Biochemist: The target is archaemetzincin from a Candidatus Aenigmatarchaeota archaeon: MKIELDLIPLNEVDNKIIDALKDELKEKNFIVRIFAKMNLPKTALNFYRKQYNAEIIIDVLRTMEGYIIGLTEKDLYVRGSNFVFSVAEYDCPCVISIFRLNPIFYKESQDFNLLINRLVKEVLYCIGKIKGLKDCTNPKCIMYRAKSVRDIDFKEKNFCNDCKINNILEGIEL

The starting minibinder is: MKHKIYLDEELKKQGLAELVLRGTTEEIEKILSLMDKVGIKPRLISTGEPELSALIPLEQANQVYEIFRQ

Co-folded model of the target and the binder:
Amino acid sequence: MKIELDLIPLNEVDNKIIDALKDELKEKNFIVRIFAKMNLPKTALNFYRKQYNAEIIIDVLRTMEGYIIGLTEKDLYVRGSNFVFSVAEYDCPCVISIFRLNPIFYKESQDFNLLINRLVKEVLYCIGKIKGLKDCTNPKCIMYRAKSVRDIDFKEKNFCNDCKINNILEGIEL
Amino acid sequence: MKHKIYLDEELKKQGLAELVLRGTTEEIEKILSLMDKVGIKPRLISTGEPELSALIPLEQANQVYEIFRQ
């Protein structure tokens, strides 16, 4: 049975990015539903950091039903961090930021394919966390916790064999 | 009480989105009353319990989201 994902744009997200992500996830046997854009809560904005607090965003998303993936082009942080690519926990909504996945952030040439590859990997990581998978120490595994885009770029777009075996043993369908 | 505002390609072309509310009759009626007070007039599709389905103008989706942030 295919996993159904509810993708919610938070503030404006380029439709080309949404469409490309949807196509990639569909090829990985997910059903993706796109929801109406939701404005980020003003209370989440830290004006001096120019970042949104992801914890506040997740609290807002908890009022929705389903496997919620909030997607934003705005920069995110959680208390105690300089930034995060995403926040995801077991059986909770998640939020993912494109902001620091984009090569433009690093003053590199525009590269849509690289952006989408990074985004797909971060989405797959978050889906794993929502379903109860733990962080993996294998840096090529999707479940490796990336601290930079170099870590993301090193990952493959799949779970390692150990994580696949653990999914089967625990009855987790990924 | 839970909510979803779906985008369907055909509805999107019409400037519409589908609002789904899940809850008790009392909870749903309270939300409909709040929507009415802010000028949102949903076009009801289904009123069966525990779920109501309706069409709303897509441009009013964030006003509906704001109701659930109260």

Structural biologist: Every structure here, and every verdict on whether binding rises, falls or holds, is computed rather than measured.

Biochemist: Does R22D/N62L leave binding intact?

Structural biologist: No, predicted binding is severely impaired, so we keep the starting design as parent. Binder R22 forms a salt bridge with target E65, and binder N62 hydrogen-bonds to the backbone of target K37 and N39. The variant has no reliable placement. Aspartate could repel E65, and leucine's side chain cannot hydrogen-bond, so either may be responsible.

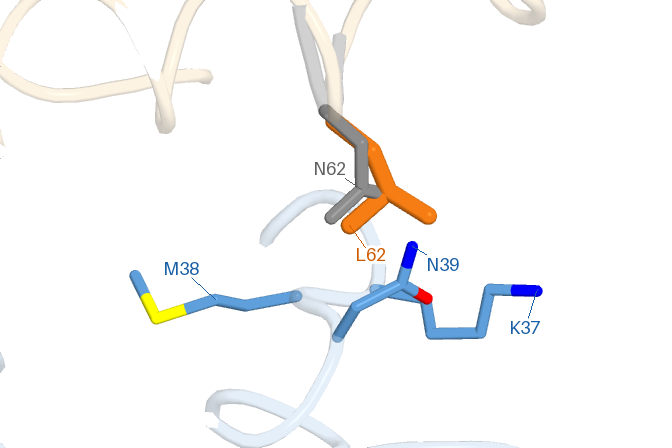
N62L overlaid on the parent's pose, with the old side chain gray, the new one orange, and target K37, M38 and N39 blue. The close-ups each come from a single predicted structure, whose polar contacts are dashed; the text counts only contacts that most of the models share.

Biochemist: Imagine the parent with H3Y/D8E. How would its affinity compare?

Structural biologist: Predicted affinity is higher, making this the new parent. Binder Y3 lies against target T63 and M64 as histidine did, without histidine's hydrogen bond to the T63 backbone. Neither residue at binder position 8 makes steady contact. The larger ring may suit that patch, but the changes aren't tested separately.

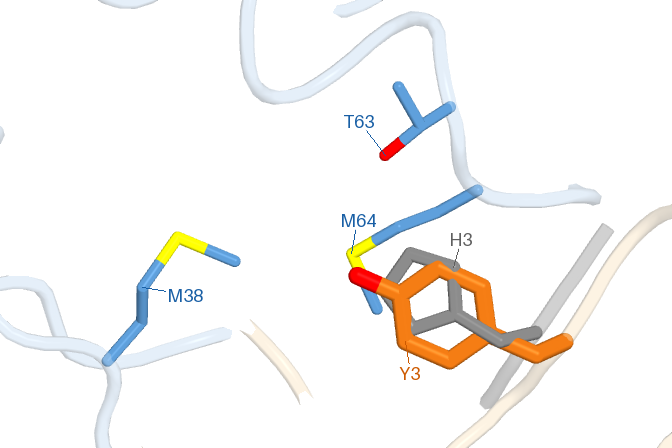
H3Y with target M38, T63 and M64.

Biochemist: Is L7V/Y65R enhancing, neutral or detrimental?

Structural biologist: Strongly detrimental in the prediction, so it's discarded. In the parent, binder L7 pairs its backbone with target I34, while binder Y65 nestles against target I8, M38 and M64 and hydrogen-bonds to the A36 backbone. The variant finds no convincing pose. Arginine probably suits those greasy neighbors poorly, though valine may contribute.

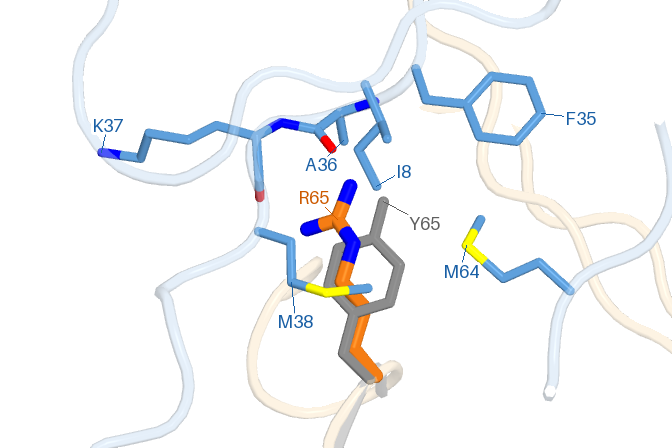
Y65R overlaid on the parent's pose, with target I8, F35, A36, K37, M38 and M64.

Biochemist: Does Y6S strengthen or weaken the complex?

Structural biologist: It's predicted to weaken it greatly, and the parent stays. Binder Y6 rests against target R33 and F35; with serine, no dependable arrangement emerges. Presumably such a small side chain cannot replace the ring's broad contact.

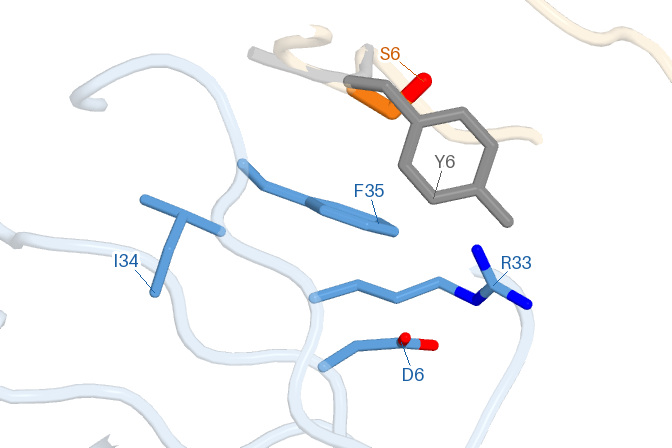
Y6S with target D6, R33, I34 and F35.

Biochemist: Does Y6D/L58I improve binding, or is it a liability?

Structural biologist: It's a predicted liability, and we drop it. Binder D6 forms a salt bridge with target R33 and still touches F35, but the pose shifts. Binder L58 only grazes target A36, and isoleucine makes no lasting contact. Charge pairing may only partly replace the ring, though L58I clouds that reading.

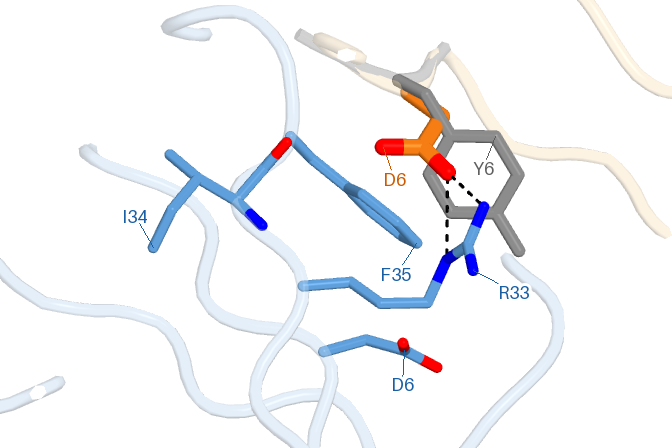
Y6D with target D6, R33, I34 and F35.

Biochemist: Does binding survive E18I intact?

Structural biologist: Yes, predicted binding improves, and this becomes the parent. Binder position 18, on the second strand, has no steady target contact before or after. Elsewhere, binder L7 and Y65 gain contact with target A36. Isoleucine favors strands and might steady the fold, but the contacts don't establish a cause.

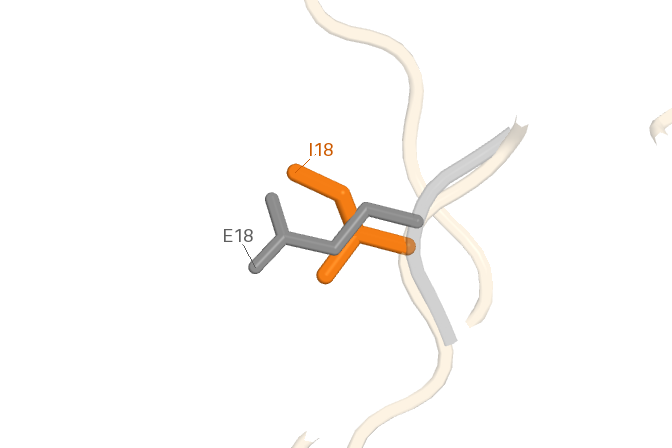
E18I, with no target residue near enough to draw.

Biochemist: Does R69M leave binding intact?

Structural biologist: Yes, essentially untouched in the prediction, so the parent is retained. Binder R69 touches target M38, P41 and V60 and hydrogen-bonds to the N39 backbone. Methionine keeps only M38 and V60, suggesting that nonpolar contact is enough here.

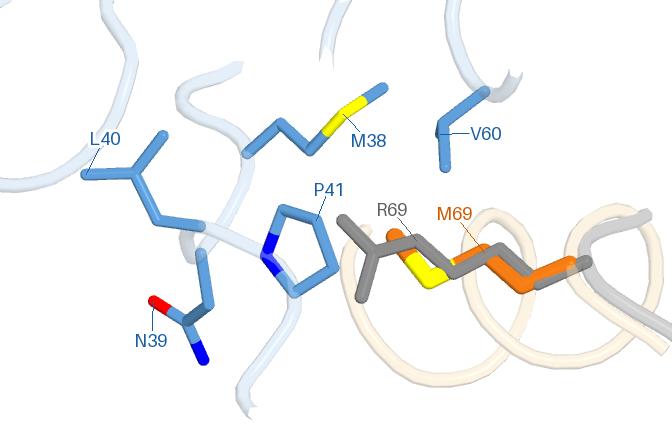
R69M with target M38, N39, L40, P41 and V60.

Biochemist: Suppose the parent carries Y3F/F68H. How does affinity compare?

Structural biologist: Computed affinity is far lower, and we reject the pair. Binder Y3 lies on target T63 and M64 and pairs backbones with E65, whereas F3 merely brushes M64. Binder H68 hydrogen-bonds to the backbone of target T63, which phenylalanine hardly reached, but binder K2, K4 and Y65 lose contacts. Either the missing hydroxyl or the polar histidine could be unsettling this region.

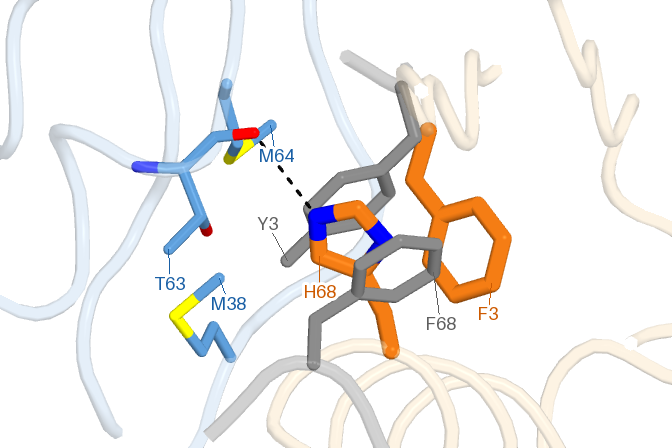
Y3F/F68H with target M38, T63 and M64.

Biochemist: How would you classify N62V: enhancing, neutral or detrimental?

Structural biologist: Severely detrimental by prediction, so the parent stands. Binder N62, on the third helix, hydrogen-bonds to the backbone of target K37 and N39 and touches M38. Valine scarcely reaches that loop. With this change isolated, the amide's hydrogen bonds look important.

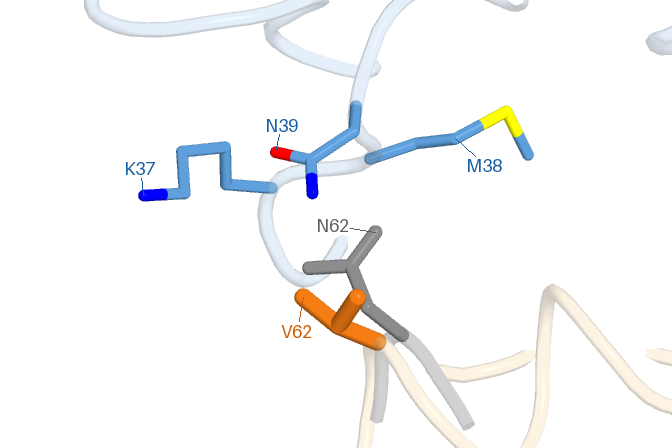
N62V with target K37, M38 and N39.

Biochemist: Does R69F strengthen or weaken the complex?

Structural biologist: Neither, in the model, and it isn't adopted. Binder F69 covers target M38, P41 and V60 as arginine does, without the hydrogen bond to N39. That bond again appears dispensable.

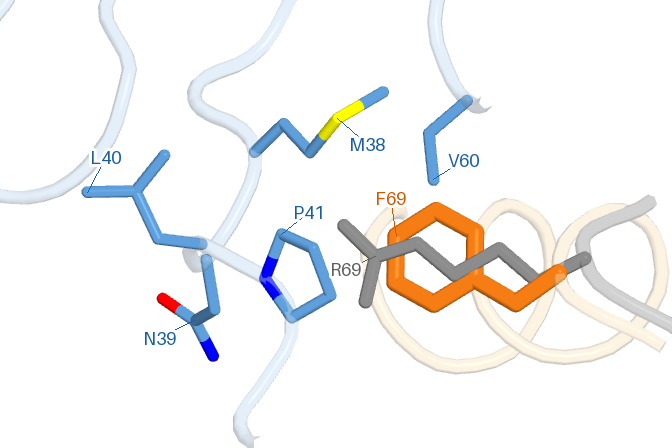
R69F with target M38, N39, L40, P41 and V60.

Biochemist: Is L7F/N62Q an improvement or a liability?

Structural biologist: A large predicted liability, so we set it aside. Binder F7 keeps leucine's backbone pairing with target I34 but loses contact with A36. Binder Q62 bonds to target N39, giving up K37 and M38. The longer amide may fit the loop badly, though phenylalanine's bulk could also matter.

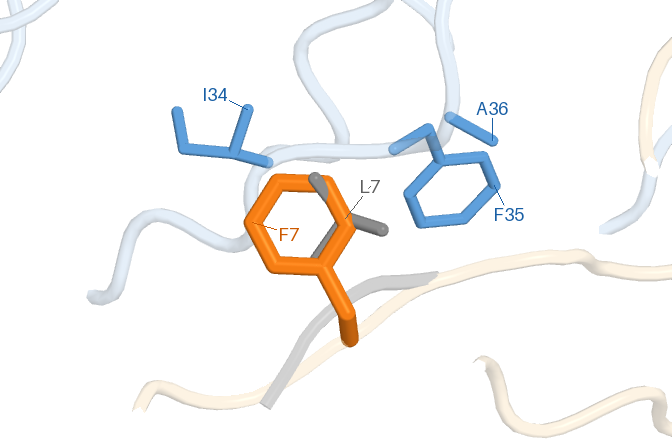
L7F with target I34, F35 and A36.

Biochemist: Does binding survive L58K?

Structural biologist: Yes, predicted binding is about the same, and the parent remains. Binder L58 makes only glancing contact with target A36, and lysine makes no steady contact, so there seems little to lose.

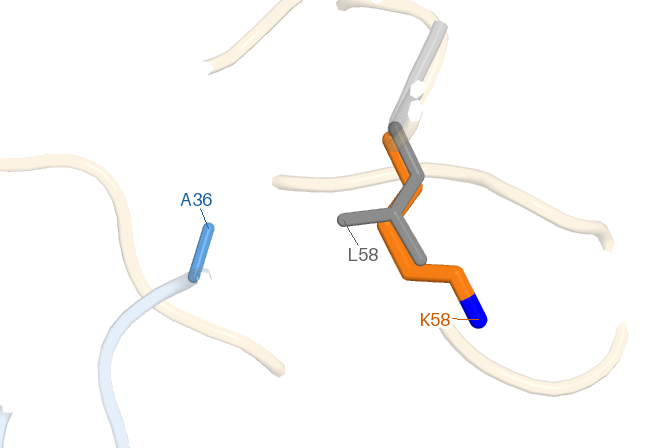
L58K with target A36.

Biochemist: Does L7A leave binding intact?

Structural biologist: Yes, and it's predicted to improve it, giving a new parent. Binder A7 retains the backbone bond to target I34 and the contact with A36, shedding leucine's packing against I34 and F35. Salt bridges appear from binder K4 to target D6 and binder E8 to target R33, although binder K2 and Y3 lose hydrogen bonds. A smaller side chain may let the strand settle more favorably.

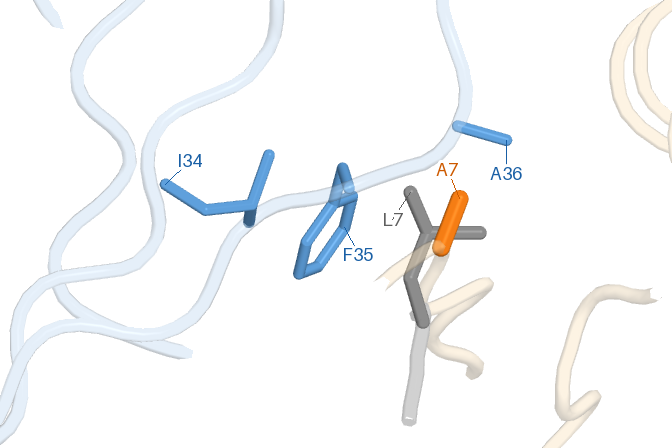
L7A with target I34, F35 and A36.

Biochemist: Picture the parent with only Y65M. How would affinity compare?

Structural biologist: It's expected to be far lower, so tyrosine stays. Binder Y65 hydrogen-bonds to the backbone of target A36 and leans on M38; the methionine variant cannot be placed with confidence. Hydrophobicity alone seems insufficient without the ring, the hydroxyl or both.

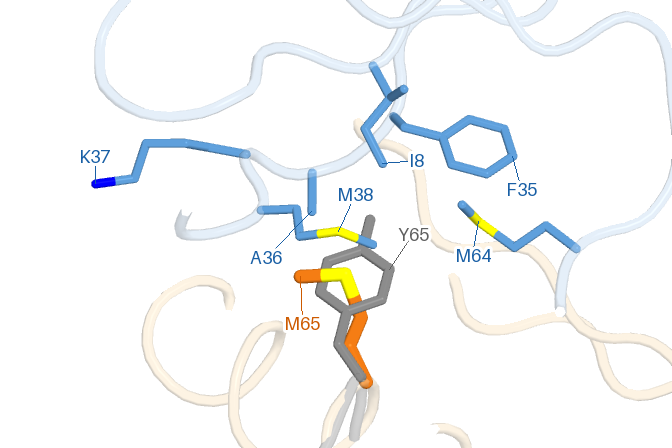
Y65M overlaid on the parent's pose, with target I8, F35, A36, K37, M38 and M64.

Biochemist: Is R22Y/R69M enhancing, neutral or detrimental?

Structural biologist: Enhancing, as modelled, and it becomes the parent. Binder Y22 packs against target E65 in place of arginine's salt bridge. Binder M69 gives up the bond to target N39, keeps V60 and adds M38. Binder K2 and Y3 also gain contacts around target T63. R69M alone was neutral in an earlier parent, which points toward R22Y without isolating it.

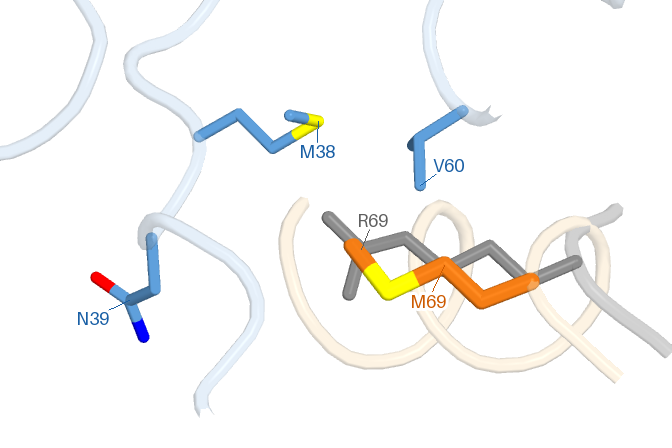
R69M with target M38, N39 and V60.

Biochemist: Does L58R strengthen or weaken the complex?

Structural biologist: It weakens the predicted complex, so we keep the parent. Leucine's faint touch on target A36 disappears, while binder Y6 loses packing with target D6, and binder E8 loses contacts with target R33 and I34. Lysine was tolerated earlier, so charge alone is an unlikely cause, and the local contacts don't explain the difference.

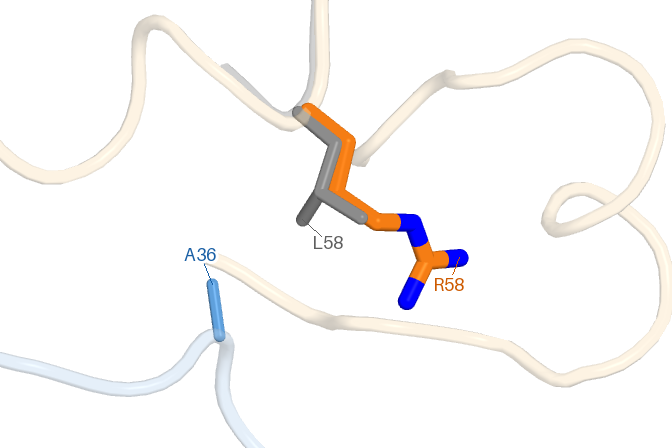
L58R with target A36.

Biochemist: Which design comes out best overall?

Structural biologist: The one carrying H3Y/L7A/D8E/E18I/R22Y/R69M, with a confidently modelled interface and far better predicted binding than the start: MKYKIYAEEELKKQGLAILVLYGTTEEIEKILSLMDKVGIKPRLISTGEPELSALIPLEQANQVYEIFMQ

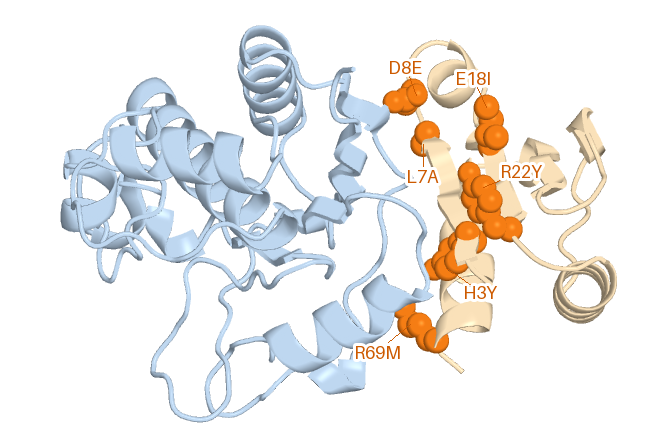
The whole final complex, with the target pale blue, the binder pale orange, and side chains that differ from the start as orange spheres.

Biochemist: What does this target want from a binder?

Structural biologist: The predictions favor a first strand whose backbone pairs with target I34 and A36 through binder positions 7 and 5, and with target T63 and E65 through position 3. Along it, they favor tyrosine at 6 against target R33 and F35, and a small alanine at 7. The best design also has K4 and E8 opposite target D6 and R33, and tyrosines at 3 and 22, though none is tested alone. Away from the interface, isoleucine is preferred to glutamate at 18.

On the binder's third helix, the predictions favor asparagine at 62 and tyrosine at 65, both hydrogen-bonding to the backbone of the target's A36 to N39 loop. Position 69 accepts arginine, methionine or phenylalanine against target M38 and V60. They argue against arginine at 58, the Y3F/F68H combination and, above all, replacing binder Y6, N62 or Y65.